Scientist: The target is a bacterial HicB-like antitoxin domain-containing protein, possibly just one domain of it: MRQVIIYPGEDGYWIAQCPSLPPCISQGKTKKEAIANIKEAIELYLEVLQEEDREIPEDQIETVTVNI

The starting binder is a nanobody, numbered sequentially rather than by an antibody scheme: EVQLVESGGGVVQPGGSLRLSCAASGFTLRDGRSYWYRQAAGIERELIASISFLGRTDYVDSVKGRFTISRDNSENTMYLQMNSLRAEDTGLYYCAKRQTDFDLDEPTISLGGDVWGQGTLVTVSS

In silico complex, binder last:
């Protein structure tokens, strides 16, 4: 299970990123599409790490709200 | 230019077999998950099988045990072996891929637009 952040980009597109796996970034015309795309990017990256016999980073992301 | 081209469709009797091919050009098929879909007349396009970078496969229940997806990375081609065909398997079969921006030198993985083939027709009739 991986935490993903999603936010609006340009021209009505949504951007998704996986902070525990920095190379994984995707976009979509809808939130649902962006989520589907980031899930595929995460799968690919994790399988590349597995093929290269590299350690899989843990998801240690926590979100906090701060007053400005 | 990116392209997916399906082939191998045809007419077969119930219980028969067909092997579909999906040849990719302009990109590396292995980089990301690749998909087979089918569409019968009057029905939404249905995902039926997929294969991942490492070759992990998934199938919908209706084809499990009868269909086998595989990929030949050296030929940049994936296949769908269809056995024990039934009348309800009749339809237009498409392969699909999301374009992947994958760069090992600057490790970035992003997914963009879809690539679809034009489809190959499978007809199962007595």

How does it sit?

Colleague: All structures and outcomes here are computed predictions, untested by experiment. CDR1 and CDR2 face an acidic target helix, where binder Arg30, Arg33 and Arg56 form salt bridges with Glu51, Glu43 and Glu47, respectively. CDR3 adds one to target Glu40, covers the helix's hydrophobic residues and pairs with the backbone around target Ile25.

Scientist: Binder Ser52 hydrogen-bonds to target Glu47, while Ile109 nestles against target Ala41, Leu44 and Tyr45. Is S52K+I109M a gain or a loss for binding?

Colleague: A large predicted loss, with no reliable placement on the target. Lysine's charge suits glutamate, but its length may not fit where serine does. Either swap could be responsible.

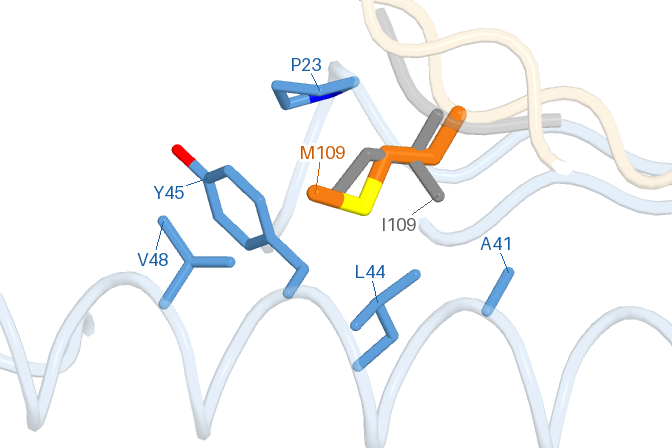
I109M is shown with target Pro23, Ala41, Leu44, Tyr45 and Val48, with the old side chain gray, the new one orange and target residues blue. These views use one predicted model apiece and draw its polar contacts as dashes; a bond that most other predictions lack is treated as absent in the text.

Scientist: S52H+L111S replaces that serine and binder Leu111, which rests on target Asn37 and Glu40. Does it disrupt association?

Colleague: Yes, predicted association is severely disrupted, and no clear pose emerges. Histidine may crowd the helix, while serine at 111 offers little packing surface.

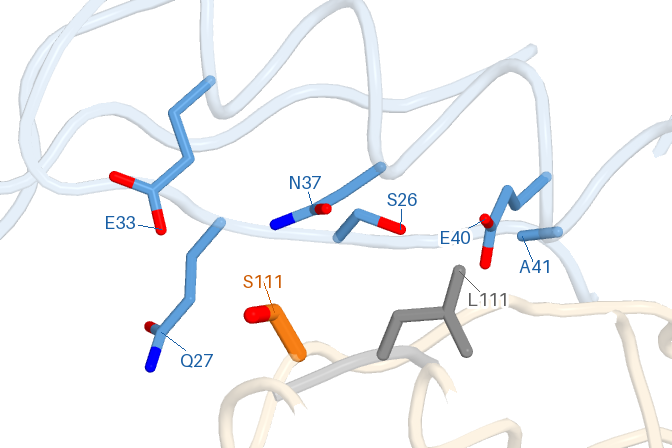
L111S is overlaid on the earlier pose, near target Ser26, Asn37, Glu40 and Ala41.

Scientist: Binder Leu54 lies against target Glu47 and Gln50, and Gly112 has no steady contact. After L54H+G112A, does the binder attach better?

Colleague: No, it is expected to attach far less well, and its position is uncertain. Histidine might pack poorly, or alanine might restrict a CDR3 bend that glycine allows.

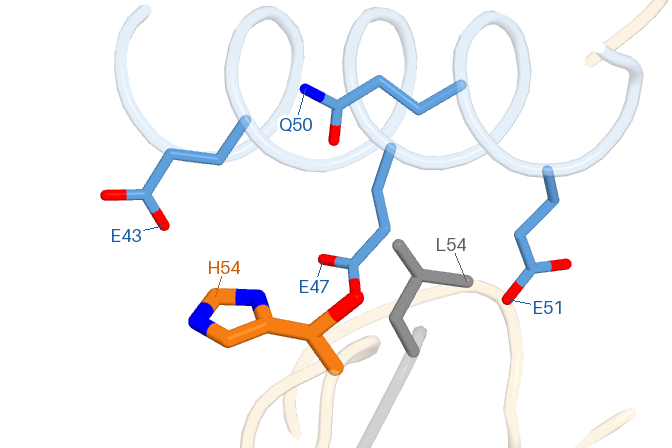
L54H is shown with target Glu43, Glu47, Gln50 and Glu51.

Scientist: Binder Arg56 bonds with target Glu47 and Gln50, and Arg98 with target Glu40 and Asn37. Is the design improved by R56N+R98G?

Colleague: It appears not; computed binding worsens greatly, leaving no dependable structure. Both swaps remove a positive partner for a target glutamate, which is the likely cost.

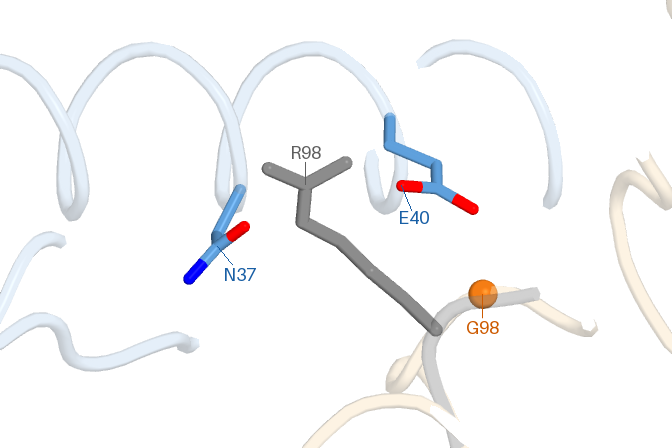
R98G is shown with target Asn37 and Glu40.

Scientist: L54K+P107N changes binder Leu54, beside target Glu47 and Gln50, and Pro107, which touches target Pro23. Gain or loss?

Colleague: Seemingly a large loss in the prediction, with the new contacts unresolved. Extra positive charge near the acidic helix may not compensate for disturbed packing.

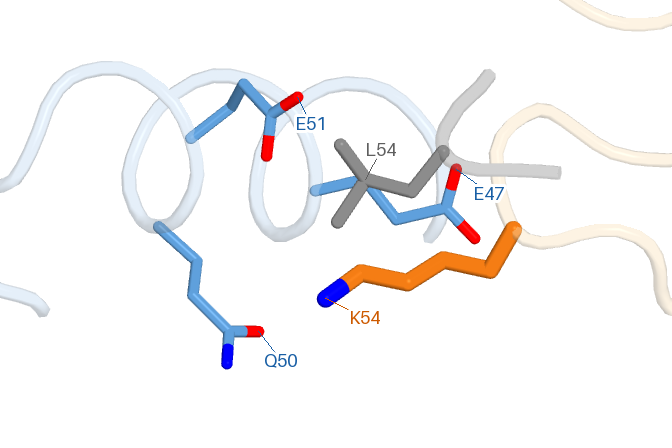
L54K is shown with target Glu47, Gln50 and Glu51.

Scientist: In CDR1, Asp31 grazes target Leu44, and Arg33 pairs with target Glu43. Does D31Y+R33F disrupt association?

Colleague: Yes, modelled association suffers badly, and no convincing arrangement remains. Phenylalanine cannot form arginine's salt bridge, though the added tyrosine could also matter.

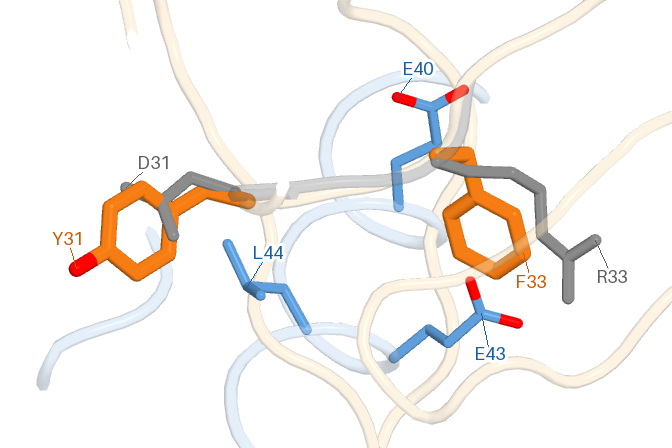
D31Y+R33F is overlaid on the earlier pose, near target Glu40, Glu43 and Leu44.

Scientist: Binder Phe53 covers target Leu44, Glu47, Val48 and Glu51, while Thr108 brushes target Pro23 and Ile25. Does F53R+T108I attach better?

Colleague: No, it is predicted to attach less well. Binder Arg53 gains a salt bridge to target Glu51, Ile108 remains peripheral, and CDR3 adds some packing. However, binder Arg56 loses its bridge to target Glu47, and Ile109 its backbone bond to target Ile25. Those losses may outweigh the gains.

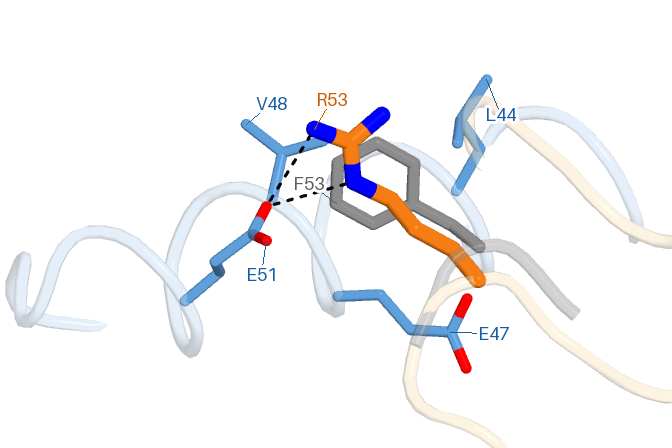
F53R is shown with target Leu44, Glu47, Val48 and Glu51.

Scientist: L54V+L111W replaces two binder leucines, the first against target Glu47 and Gln50, the second against Asn37 and Glu40. Is the binder improved?

Colleague: It appears not; predicted binding worsens. Without a trustworthy pose, I can only suggest that tryptophan is too bulky there or valine too short.

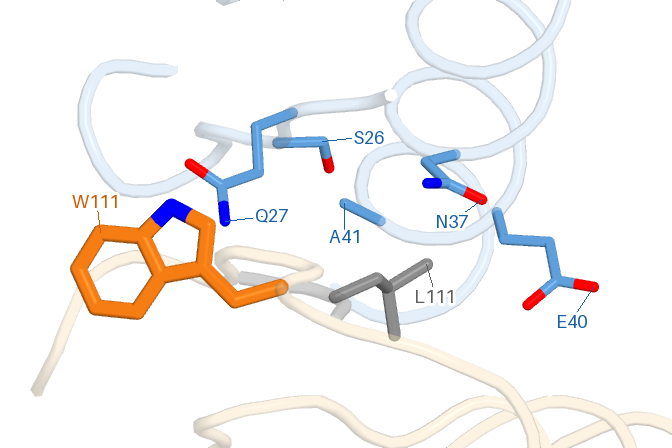
L111W is overlaid on the earlier pose, near target Ser26, Gln27, Asn37, Glu40 and Ala41.

Scientist: L54R+P107G again alters the binder's leucine on the target helix and its proline on target Pro23. Gain or loss?

Colleague: A large computed loss, without a settled placement. Arginine may be a poor substitute for leucine's compact hydrophobic surface, and glycine may loosen CDR3.

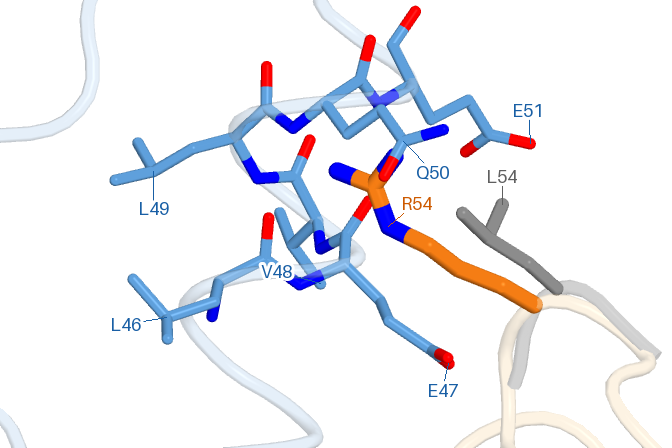
L54R is overlaid on the earlier pose, beside target Leu46 through Glu51.

Scientist: Binder Ser52 bonds to target Glu47, and Thr108 only skims target Pro23 and Ile25. Does S52Y+T108M disrupt association?

Colleague: Yes, severely in the prediction, and the contacts cannot be assigned. As with lysine and histidine, tyrosine may be too large for position 52, although each comes with another swap.

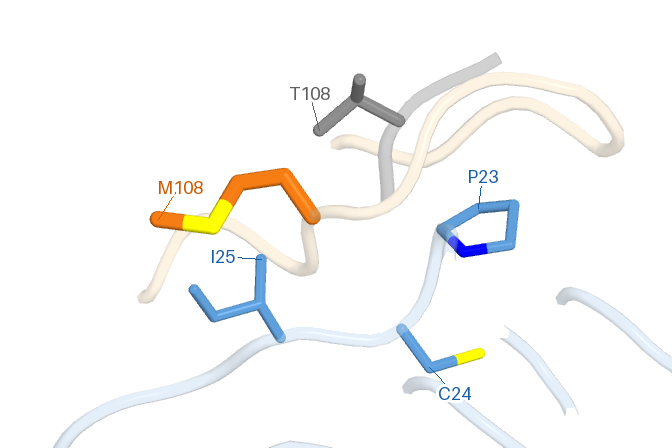
T108M is overlaid on the earlier pose, near target Pro23, Cys24 and Ile25.

Scientist: S52T+F53S+P107G+S110V changes binder Ser52 and Phe53 on the target helix, Pro107 on target Pro23, and Ser110, which just reaches target Ile25. Does it attach better?

Colleague: No, it is expected to attach far less well, with no well-defined complex. Losing the aromatic cover over target Leu44 and Val48 is plausibly costly, but the swaps cannot be separated. The starting design remains the running best.

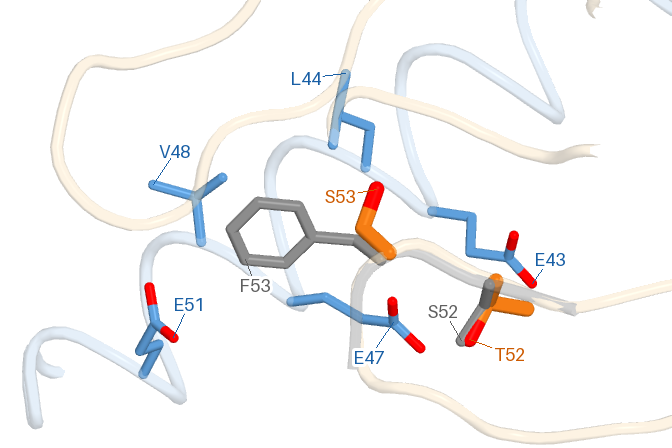
F53S and S52T are overlaid on the earlier pose, near target Leu44, Glu47, Val48 and Glu51.

Scientist: Binder Arg98 engages target Asn37 and Glu40, whereas Asp114 makes no consistent contact. Is the binder improved by R98K+D114A?

Colleague: It appears so; predicted binding improves, making this the running best. Binder Lys98 keeps the hydrogen bond and salt bridge and also packs against target Glu40. Ala114 still has no steady partner, but removing a negative charge could ease repulsion from this acidic target.

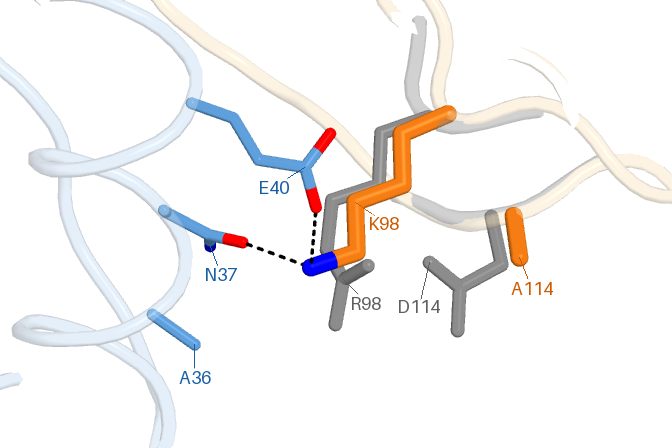
R98K+D114A is shown with target Ala36, Asn37 and Glu40.

Scientist: In that design, binder Thr108 leans on target Ile25, and Leu111 on target Asn37, Glu40 and Ala41. Is adding T108R+L111V a gain or a loss?

Colleague: A predicted gain, and both swaps carry forward. Binder Val111 keeps those packing partners and adds backbone hydrogen bonds to target Ser26 and Asn37, perhaps because a smaller side chain lets the loop approach. Binder Arg108 hardly touches the target, though its charge could help.

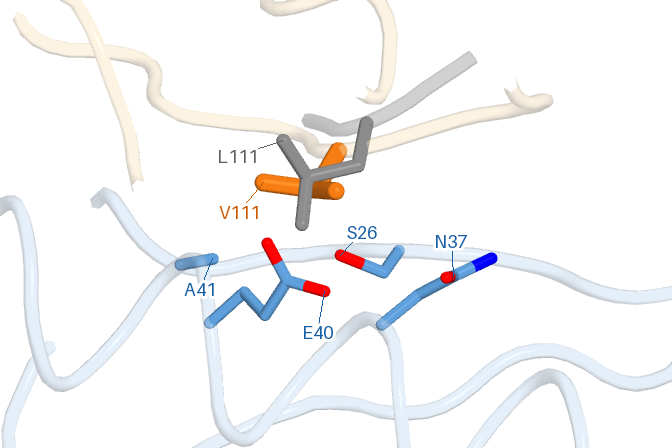
L111V is shown with target Ser26, Asn37, Glu40 and Ala41.

Scientist: Binder Ser52 and Phe53 still meet the helix around target Glu47, while Pro107 and Ser110 rest on target Pro23 and Ile25, respectively. After S52T+F53Y+P107E+S110L, does it attach better?

Colleague: Yes, it is modelled to attach better and becomes the running best. Binder Thr52 keeps the bond to target Glu47 and adds packing. Tyr53 retains the ring's contacts and hydrogen-bonds to target Glu51. Binder Glu107 still meets target Pro23, and Leu110 covers target Ile25 and Ser26.

Nearby, binder Val111 trades its bond to target Ser26 for backbone pairing with Ile25 and Gln27, and binder Gly112 bonds to target Asn37. Conservative CDR2 changes and longer strand pairing may both contribute, but no swap is isolated.

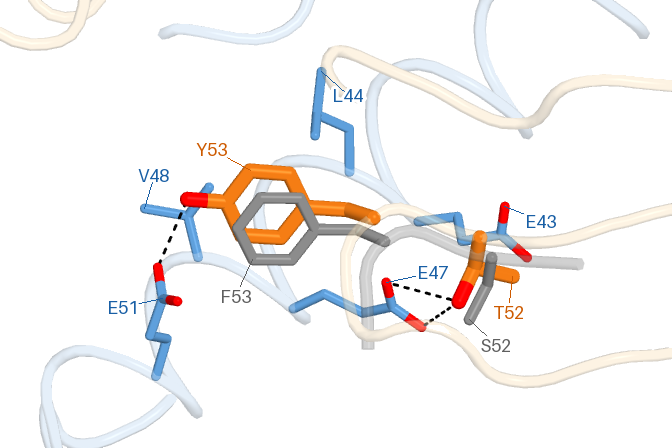
F53Y and S52T are shown with target Glu43, Leu44, Glu47, Val48 and Glu51.

Scientist: Binder Ile109 and Val111 now both pair with the target strand while their side chains face the helix around target Ala41. Does I109M+V111T disrupt association?

Colleague: Yes, predicted association weakens. Binder Met109 keeps its contacts and adds packing on target Pro23 and Cys24. Binder Thr111, however, loses the backbone bond to target Gln27 and the packing on Asn37 and Glu40. Threonine resembles valine in shape, so its polar hydroxyl may be the difficulty, though methionine could contribute.

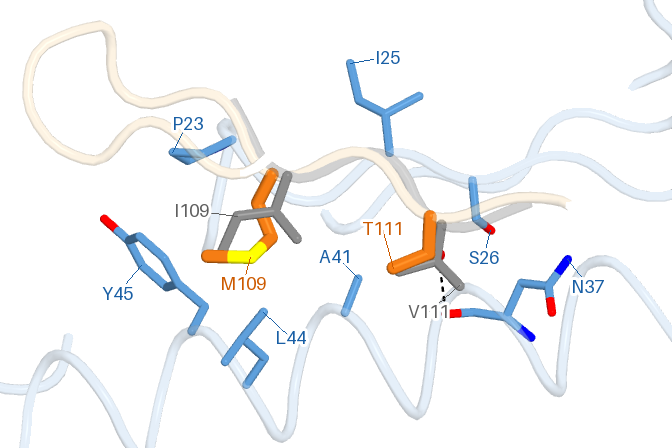
I109M+V111T is shown with target Pro23, Ile25, Asn37, Ala41, Leu44 and Tyr45.

Scientist: In the running best, binder Leu54 and Arg56 contact target Glu47, Lys98 engages target Asn37 and Glu40, and Phe102 covers target Leu44 and Val48. Is it improved by L54G+R56K+K98R+F102S?

Colleague: It appears not; computed binding worsens sharply, with no credible pose. The charges are preserved, so removing two hydrophobic side chains is a likely cause, although the lysine and arginine exchanges also alter reach.

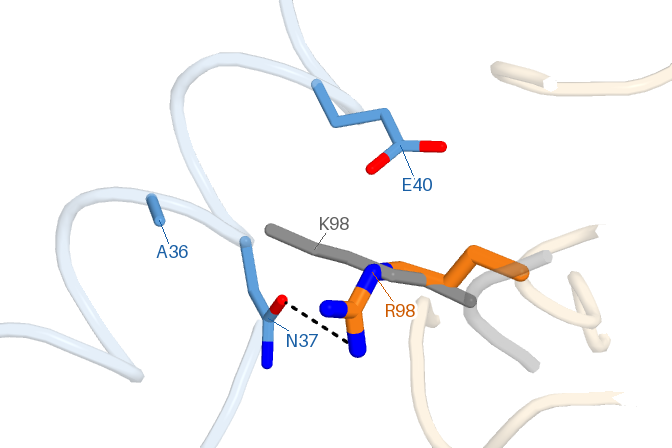
K98R is shown with target Ala36, Asn37 and Glu40.

Scientist: Which design is best overall?

Colleague: The one carrying S52T+F53Y+R98K+P107E+T108R+S110L+L111V+D114A. It is predicted to bind far better than the start, with moderate confidence in its interface: EVQLVESGGGVVQPGGSLRLSCAASGFTLRDGRSYWYRQAAGIERELIASITYLGRTDYVDSVKGRFTISRDNSENTMYLQMNSLRAEDTGLYYCAKKQTDFDLDEERILVGGAVWGQGTLVTVSS

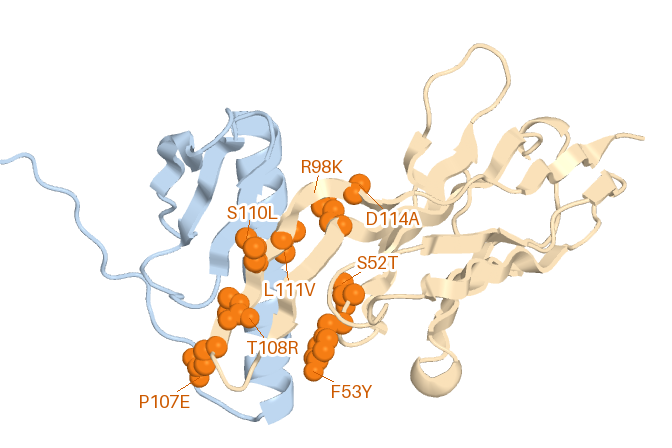
The final complex is shown with the target pale blue, the binder pale orange and side chains that differ from the start as orange spheres.

Scientist: What does this target want from a binder?

Colleague: The predictions favor positive side chains at binder positions 30, 33, 56 and 98, facing the helix's glutamates, with binder Tyr35 also bonding to target Glu40. Along that helix they favor a small hydroxyl-bearing residue at binder position 52, aromatic rings at 53 and 102, and leucine at 54. In CDR3 they favor backbone pairing with the target strand, supported by hydrophobic Ile109, Leu110 and a compact Val111.

They disfavor designs with bulk at binder position 52, a nonaromatic residue at 53, a replacement for Leu54, a polar or very large residue at 111, or missing salt bridges. Positive charge in place of hydrophobic packing also fares poorly, despite the acidic surface. Since every design combines swaps, these preferences for single positions remain inferences.